# A nanobody against the helix and strand edge of a copper chaperone

An exposed strand edge lying beside a helix poses a mixed chemical problem. The strand offers backbone hydrogen bonds but carries charged side chains, while the helix presents a shallow surface of glycine and alanine next to serine and arginine. A binder has to accommodate both. Here the target is a copper chaperone from Microbacterium sp., possibly one domain of a larger protein, and the binder is a nanobody.

Target sequence: MTVQTYTVEGMTCGHCAAAVSREVGAIPGVVEARVDVSAKTLEIDTTTAVGDDRVGAAVAEAGYTLVGRA

Starting nanobody: QVQLQESGGGLVQAGGSLRLSCAKSGRNLIVLEMGWFRQAPGKEREFVAAIRARSGSTNYADSVKGRFTILRDKGMNTAYLQMNSLEPEDTAVYYCAALLFDPERGIFIYFWGQGTQVTVSS

Modelled complex:
Amino acid sequence: MTVQTYTVEGMTCGHCAAAVSREVGAIPGVVEARVDVSAKTLEIDTTTAVGDDRVGAAVAEAGYTLVGRA
Amino acid sequence: QVQLQESGGGLVQAGGSLRLSCAKSGRNLIVLEMGWFRQAPGKEREFVAAIRARSGSTNYADSVKGRFTILRDKGMNTAYLQMNSLEPEDTAVYYCAALLFDPERGIFIYFWGQGTQVTVSS
Repeated sequence: MTVQTYTVEGMTCGHCAAAVSREVGAIPGVVEARVDVSAKTLEIDTTTAVGDDRVGAAVAEAGYTLVGRA
Repeated sequence: QVQLQESGGGLVQAGGSLRLSCAKSGRNLIVLEMGWFRQAPGKEREFVAAIRARSGSTNYADSVKGRFTILRDKGMNTAYLQMNSLEPEDTAVYYCAALLFDPERGIFIYFWGQGTQVTVSS
């Protein structure tokens, strides 16, 4: 089990965080996704390492921007 | 700690029916949505159905519309998937997923169950 942590810009409300959580949580290998709107962070627990590009694509699909690893 | 436990899977003949259950236990977090996904051997996990806690609105994959129904209990701690008119192509591991909110920490959590096998024989 590996934890990957990122900063996400553009999340200003709970609806935004829910969308990011859903899209990122659906990535193969992700067991759990956690989004904190105040800290602008996304944490994921993975069974197999997930590429940063894959995470960024999921965040973009939700309508927001992955800034990078936190 | 939150856990999702699927049950109700098994072997059924084509045309048969099964009802899957997904029970949430552990920390008492606010359930926003519960849903079902499935993964057949050699394929990516695909969406099956979801139900939103507040509105009760449902959403289904096109491949299961009219055959599958997602249901919930009042407390939204348990979701069900009624699967009718099963076909061999429905054979997969079925996973429950939940979107949760922790009001004390102010965070949103998307979490998966361990899966239950459904096998439809011809």

All structures and outcomes here come from computation, and none from measured affinities. Numbering runs sequentially along each chain rather than by an antibody scheme.

At the start, the nanobody's CDR3 loop lies along the target strand. Binder Phe108 and Tyr110 form backbone hydrogen bonds with target Val35 and Ala33, and their side chains rest on the helix. Framework residue Trp112 packs on target Gly25 and Val31. Each mutant is built from the current lead, the best design so far, and compared with it.

## The CDR3 strand and the neighboring helix

Mutant 1 combines Gly106Pro and Phe108Leu. Gly106 grazes target Val35, Asp36 and Val37, while Phe108 covers target Gly14, Ala17 and Ala18. The binder bearing this pair is predicted to underperform the current lead. Leucine keeps the backbone bond but loses Ala18, and proline brushes only Asp36. Poorer helix coverage or a stiffer loop could be responsible.

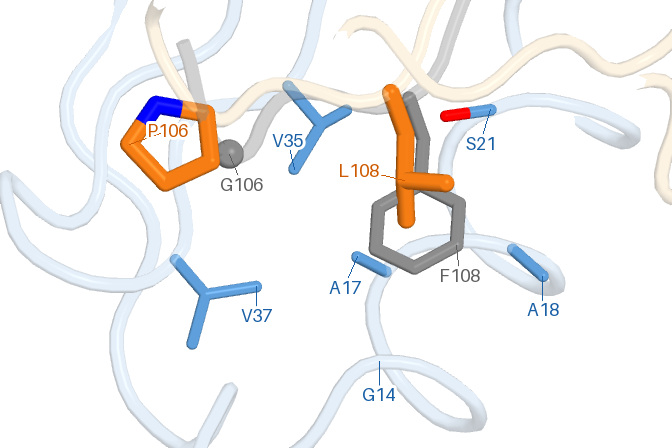
Phe108Leu and Gly106Pro near target Gly14, Ala17, Ala18 and Val35, with old side chains in gray, new ones in orange and target residues in blue. Throughout, dashed lines are the polar contacts of just the one model drawn; some don't hold up in repeat predictions, and the text doesn't count them.

Mutant 2 pairs Glu33Asp with Phe108Met. Binder Glu33, in CDR1, forms a salt bridge with target Arg22, and Phe108 sits on the helix. The predicted consequence is greatly weakened binding. Aspartate preserves the bridge, while methionine, like leucine, misses Ala18. That small change does not readily explain so large a drop.

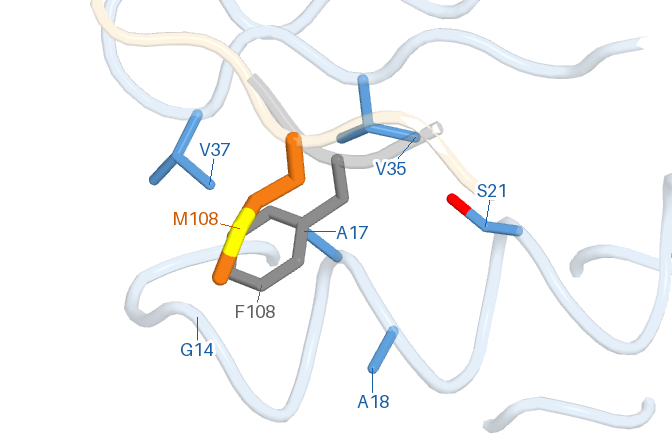
Phe108Met beside target Gly14, Ala17, Ala18 and Val35.

Mutant 3 carries Leu99Ala and Tyr110Met. Leu99 touches target Ala18, and Tyr110 lies across target Ser21, Arg22 and Gly25. Against the target, this variant is predicted to perform far worse than the current lead. It has no reliable modelled pose. Losing the flat tyrosine ring is a plausible cause, though the two substitutions cannot be separated.

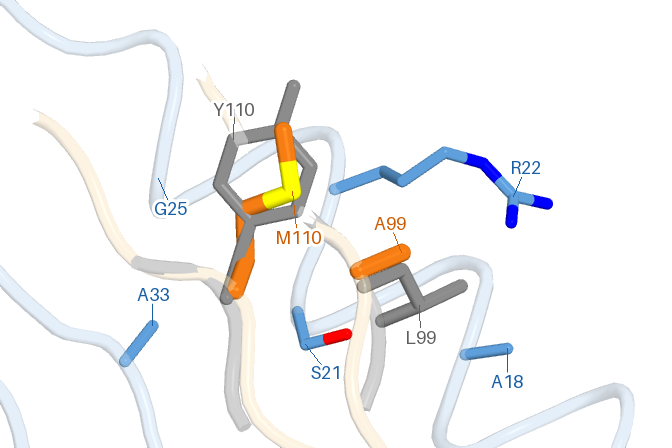
Tyr110Met and Leu99Ala with target Ala18, Ser21, Arg22 and Gly25.

Mutant 4 joins Phe108Leu to Phe111Lys. Phe108 covers the glycine and alanine patch, and Phe111 packs against target Glu32. The computed effect is unfavorable for binding. Lysine gains a salt bridge with Glu32, but leucine again loses Ala18. Whatever the bridge contributes, it does not rescue the pair.

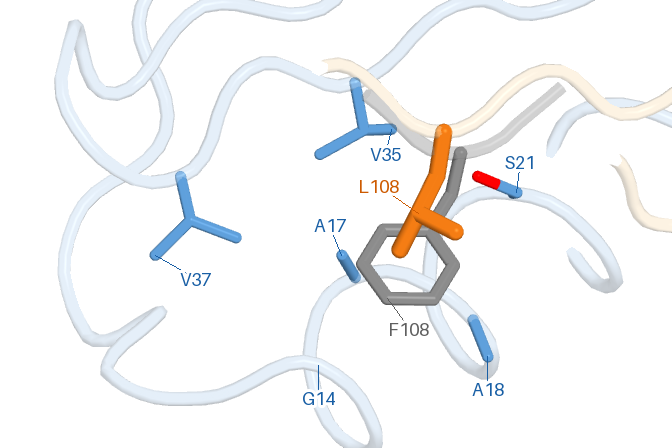
Phe108Leu against target Gly14, Ala17, Ala18 and Val35.

Mutant 5 introduces Glu33Thr and Ile107Tyr. Binder Glu33 pairs with target Arg22, and Ile107 rests on target Val35 and Asp36. With these substitutions, predicted binding comes out much weaker than for the current lead. The model finds no dependable arrangement of the complex. Threonine cannot form a salt bridge and tyrosine may be too bulky here, but neither effect is isolated.

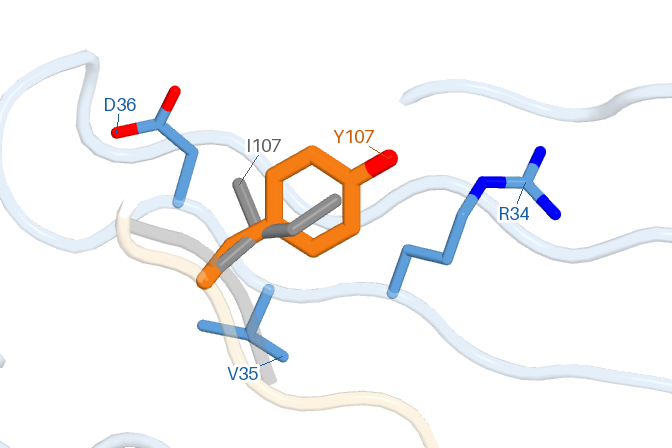
Ile107Tyr beside target Arg34, Val35 and Asp36.

## The charged face of the strand

Mutant 6 is Phe111Thr alone, replacing the ring that packs against target Glu32. This variant is predicted to bind more tightly and becomes the current lead. Threonine keeps the packing and adds a hydrogen bond to Glu32. A hydroxyl is probably a better neighbor for a carboxylate than a nonpolar ring, and threonine's branched shape also suits a strand.

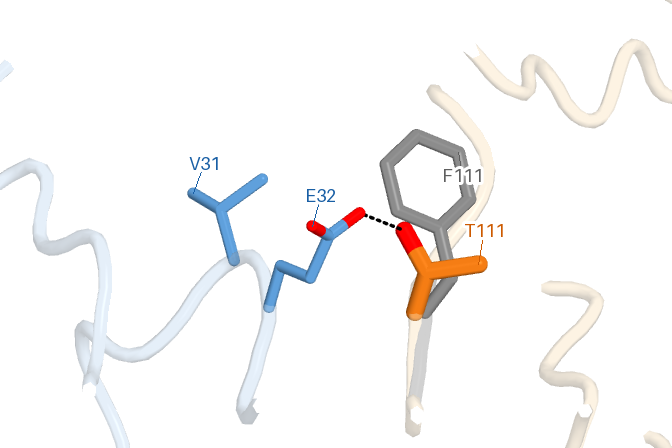
Phe111Thr next to target Val31 and Glu32.

Mutant 7 combines Ile107Pro and Tyr110Glu. Ile107 contacts target Val35 and Asp36, while Tyr110 spans Ser21, Arg22 and Gly25 on the target helix. The binder bearing both is predicted to fall far short of the current lead. No trustworthy pose emerges. Proline may distort the paired strand, and glutamate gives up the ring's broad surface, even if its charge could complement Arg22.

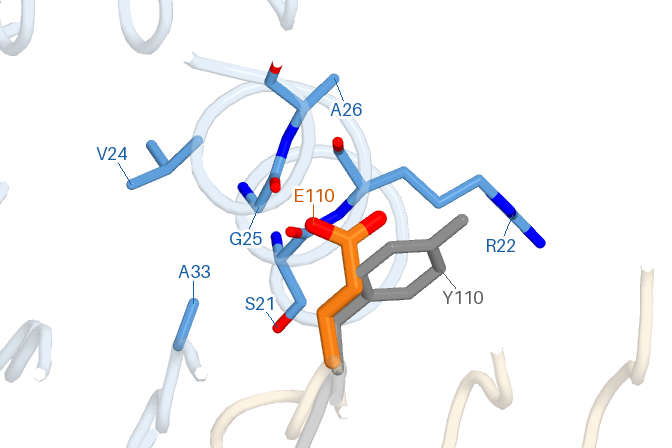
Tyr110Glu near target Ser21, Arg22 and Gly25, with the variant laid onto the earlier design's pose.

Mutant 8 carries Ile107Ala and Ile109Arg. Ile107 packs on target Val35 and Asp36, and Ile109 on target Glu32 and Arg34. The expected consequence is sharply weakened binding. Alanine retains only Asp36, while the new arginine keeps both contacts and forms a salt bridge with Glu32. Lost packing, or a positive charge so close to target Arg34, may outweigh that bridge.

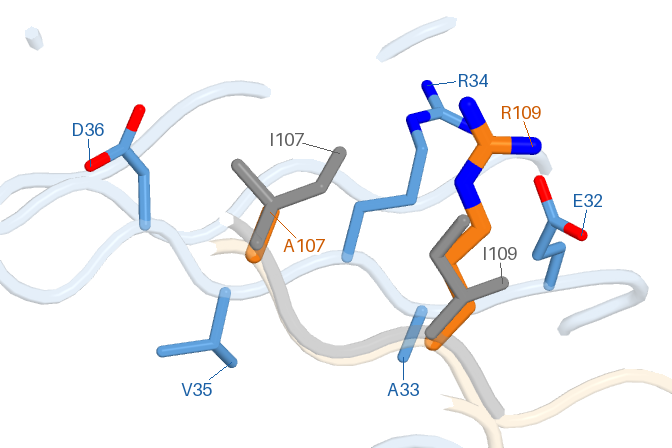
Ile109Arg and Ile107Ala along target Glu32, Arg34, Val35 and Asp36.

## The middle of the helix and the CDR3 flanks

Mutant 9 pairs Glu104Ser with Tyr110Gln. Glu104 has no lasting contact with the target, whereas Tyr110 covers target Ser21, Arg22 and Gly25. This variant is predicted to perform far worse than the current lead. Ser104 also stays clear of the target. Glutamine keeps the backbone bond but packs only on Ser21, and binder Trp112 picks up target Ala26. Reduced helix coverage is the likelier cause.

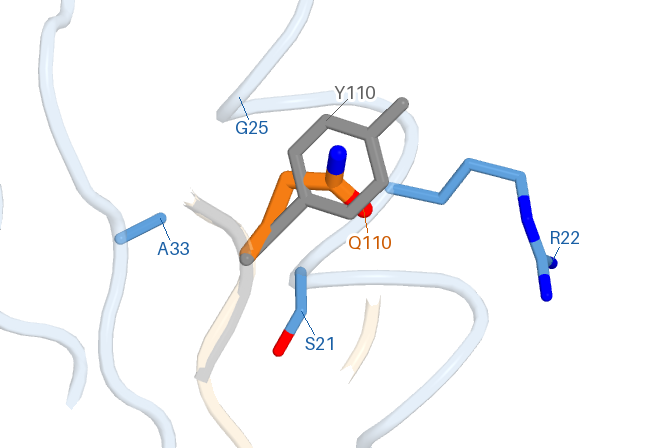
Tyr110Gln with target Ser21, Arg22, Gly25 and Ala33.

Mutant 10 introduces Leu99Ser and Gly106Asp. Leu99 packs on target Ala18, and Gly106 skims target Val35, Asp36 and Val37. The computed effect is favorable for binding, and both substitutions pass into the current lead. Serine makes no stable contact, aspartate adds only a light touch on target Ser38, and the salt bridge from binder Glu33 to target Arg22 disappears. These contacts do not explain the gain, but they suggest that the bridge is dispensable.

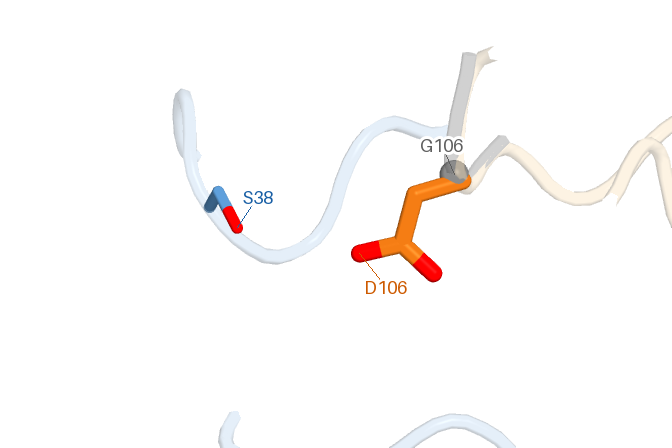
Gly106Asp near target Ser38.

Mutant 11 combines Tyr110Ile and Thr111Phe. Tyr110 lies on the helix around target Arg22, and Thr111 hydrogen-bonds to target Glu32. With this pair, modelled binding comes out much weaker than for the current lead. The complex cannot be placed with confidence. Removing both the ring and the hydroxyl could undermine the helix and strand contacts together.

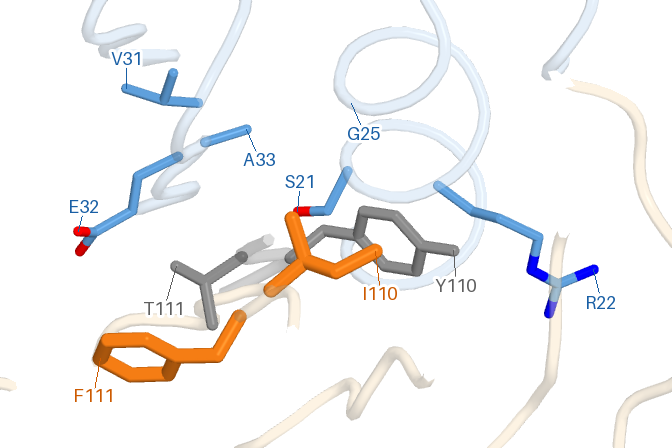
Tyr110Ile and Thr111Phe with target Ser21, Arg22, Gly25 and Glu32.

Mutant 12 is Tyr110Leu alone, replacing the ring over target Ser21, Arg22 and Gly25. This variant is predicted to bind far less tightly than the current lead. Leucine touches the same residues and keeps the backbone bond to target Ala33, so the difference presumably lies in the quality of contact. A flat aromatic ring can lie close over glycine and alongside arginine in a way that a branched aliphatic group cannot.

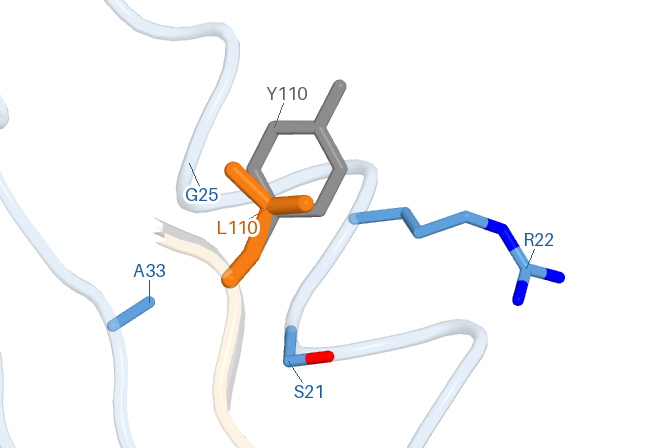
Tyr110Leu against target Ser21, Arg22, Gly25 and Ala33.

## The glycine and alanine patch and the adjoining strand

Mutant 13 is Phe108His, changing the ring on target Gly14, Ala17 and Ala18. The binder bearing it is predicted to underperform the current lead by a wide margin. Histidine keeps those contacts and adds a hydrogen bond to the Gly14 backbone. That bond probably fails to repay the cost of taking a polar ring out of water and setting it against methyl groups.

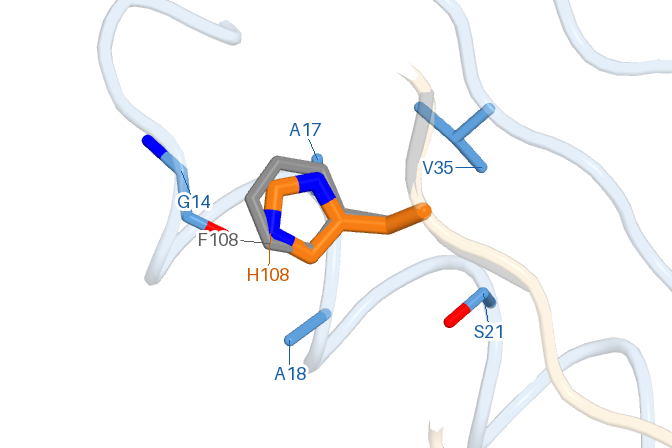
Phe108His beside target Gly14, Ala17 and Ala18.

Mutant 14 carries Asp106Phe and Phe108Arg. Asp106 lightly touches the target from Val35 to Ser38, and Phe108 occupies the helix patch. The predicted consequence is greatly weakened binding. Phe106 holds no steady contact, while arginine covers the patch and bonds to the backbone of target Gly14. A charge on this nonpolar surface is a likely liability, although position 106 may share the blame.

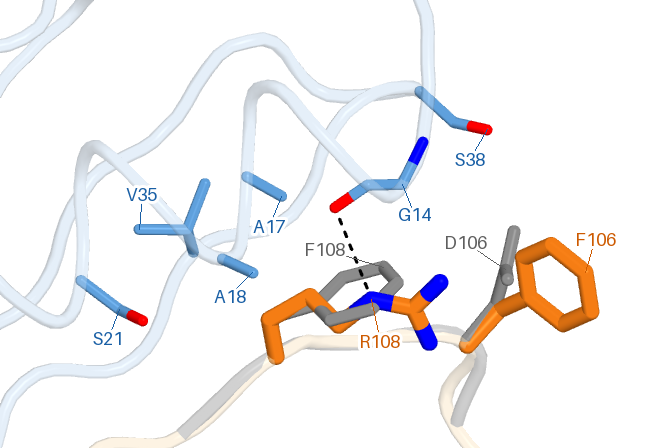
Phe108Arg and Asp106Phe with target Gly14, Ala17, Ala18 and Ser38.

Mutant 15 is the reversion Thr111Phe, at the threonine that packs on and hydrogen-bonds to target Glu32. It is predicted to perform worse than the current lead. Phenylalanine keeps the packing without the hydrogen bond. This mirrors mutant 6 and supports a role for the hydroxyl.

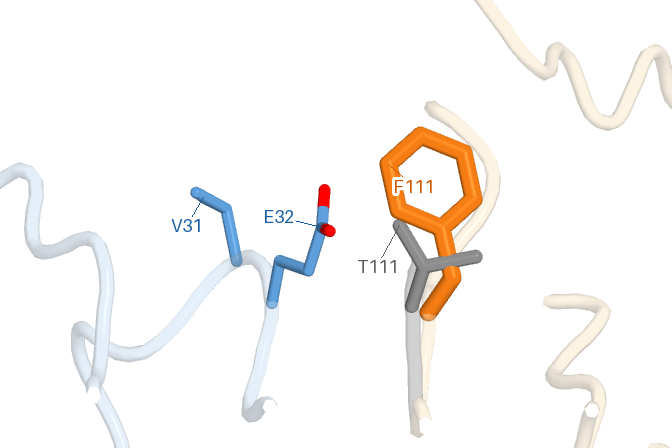
Thr111Phe next to target Val31 and Glu32.

Mutant 16 is Phe108Asp, again at the ring covering target Gly14, Ala17 and Ala18. The computed effect is strongly unfavorable for binding. Aspartate keeps the alanines and the backbone bond but loses Gly14. Its carboxylate has no charged partner among these contacts, so shedding water is probably costly.

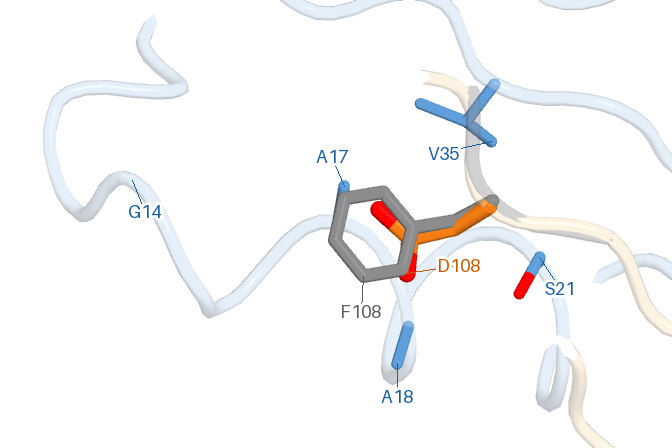
Phe108Asp against target Gly14, Ala17 and Ala18.

Mutant 17 pairs Ala53Gly with Phe108Ala. Ala53, in CDR2, has no steady target contact, while Phe108 spans target Gly14, Ala17 and Ala18. With these substitutions, predicted binding comes out stronger, and the mutant becomes the current lead. Gly53 likewise makes no contact. Ala108 keeps both target alanines and the backbone bond to Val35, and binder Phe101 now packs on target Gly14. Binder Asp106 gains packing and a backbone hydrogen bond with target Val37, while Ile107 loses Val35.

A small nonpolar side chain may let the loop settle and extend its strand pairing, which the longer leucine and methionine apparently do not allow. The share due to Ala53Gly remains unknown.

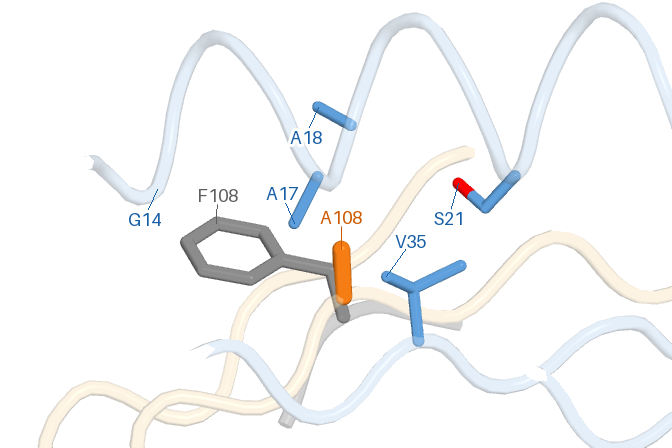
Phe108Ala beside target Gly14, Ala17, Ala18 and Val35.

Mutant 18 combines Ile107Asn and Ile109His. Ile107 rests on target Asp36, and Ile109 on target Glu32 and Arg34. This variant is predicted to bind much less tightly than the current lead. Asparagine keeps Asp36. Histidine keeps Arg34 and trades packing on Glu32 for a hydrogen bond, while binder Thr111 loses its own bond to that glutamate. Competition for Glu32, or the loss of two strand-favoring isoleucines, could explain the drop.

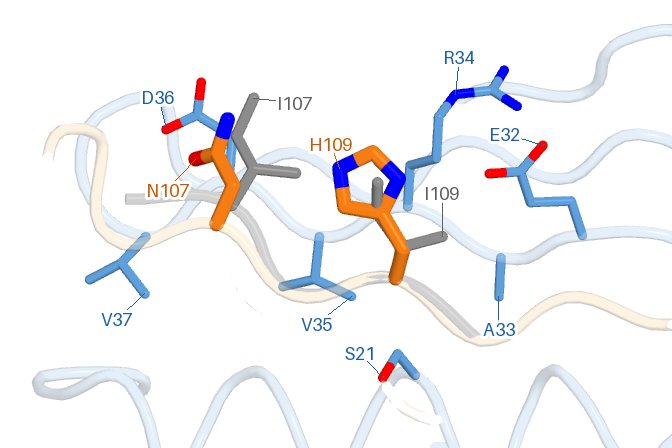
Ile109His and Ile107Asn along target Glu32, Arg34 and Asp36.

## The whole interface

The best design is mutant 17, which carries Ala53Gly, Leu99Ser, Gly106Asp, Phe108Ala and Phe111Thr. Its interface is modelled with confidence, and its predicted binding is far better than that of the starting nanobody.

Final sequence: QVQLQESGGGLVQAGGSLRLSCAKSGRNLIVLEMGWFRQAPGKEREFVAAIRGRSGSTNYADSVKGRFTILRDKGMNTAYLQMNSLEPEDTAVYYCAASLFDPERDIAIYTWGQGTQVTVSS

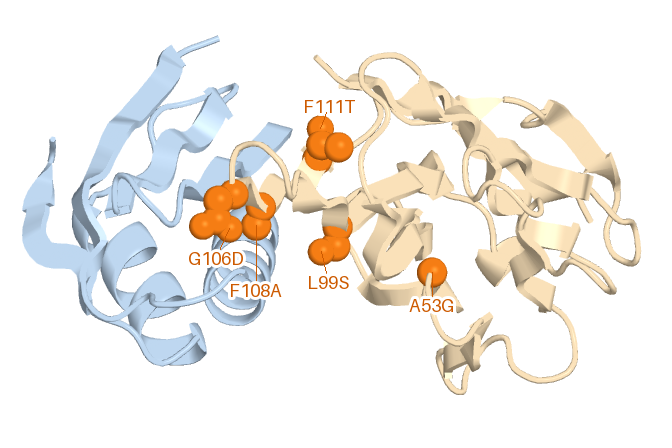
The whole final complex, with the target in pale blue, the binder in pale orange and side chains that differ from the start as orange spheres.

The predictions favor a binder that pairs along the target strand, with backbone hydrogen bonds from binder positions 106, 108, 110 and 112 to target Val37, Val35, Ala33 and Val31. On the helix side, they favor tyrosine at 110 over target Ser21, Arg22 and Gly25, and a nonpolar residue at 108. Alanine does best there, in a design that also has Gly53 and lets Phe101 cover target Gly14. On the strand's charged face, they favor threonine at 111 for target Glu32 and isoleucines at 107 and 109, though the isoleucines are only ever replaced in double mutants.

The same predictions argue against polar or charged side chains at 108, nonaromatic replacements at 110 and phenylalanine at 111. They also caution against judging a substitution by a new salt bridge or hydrogen bond alone, since several mutants gain one and are still predicted to bind more weakly.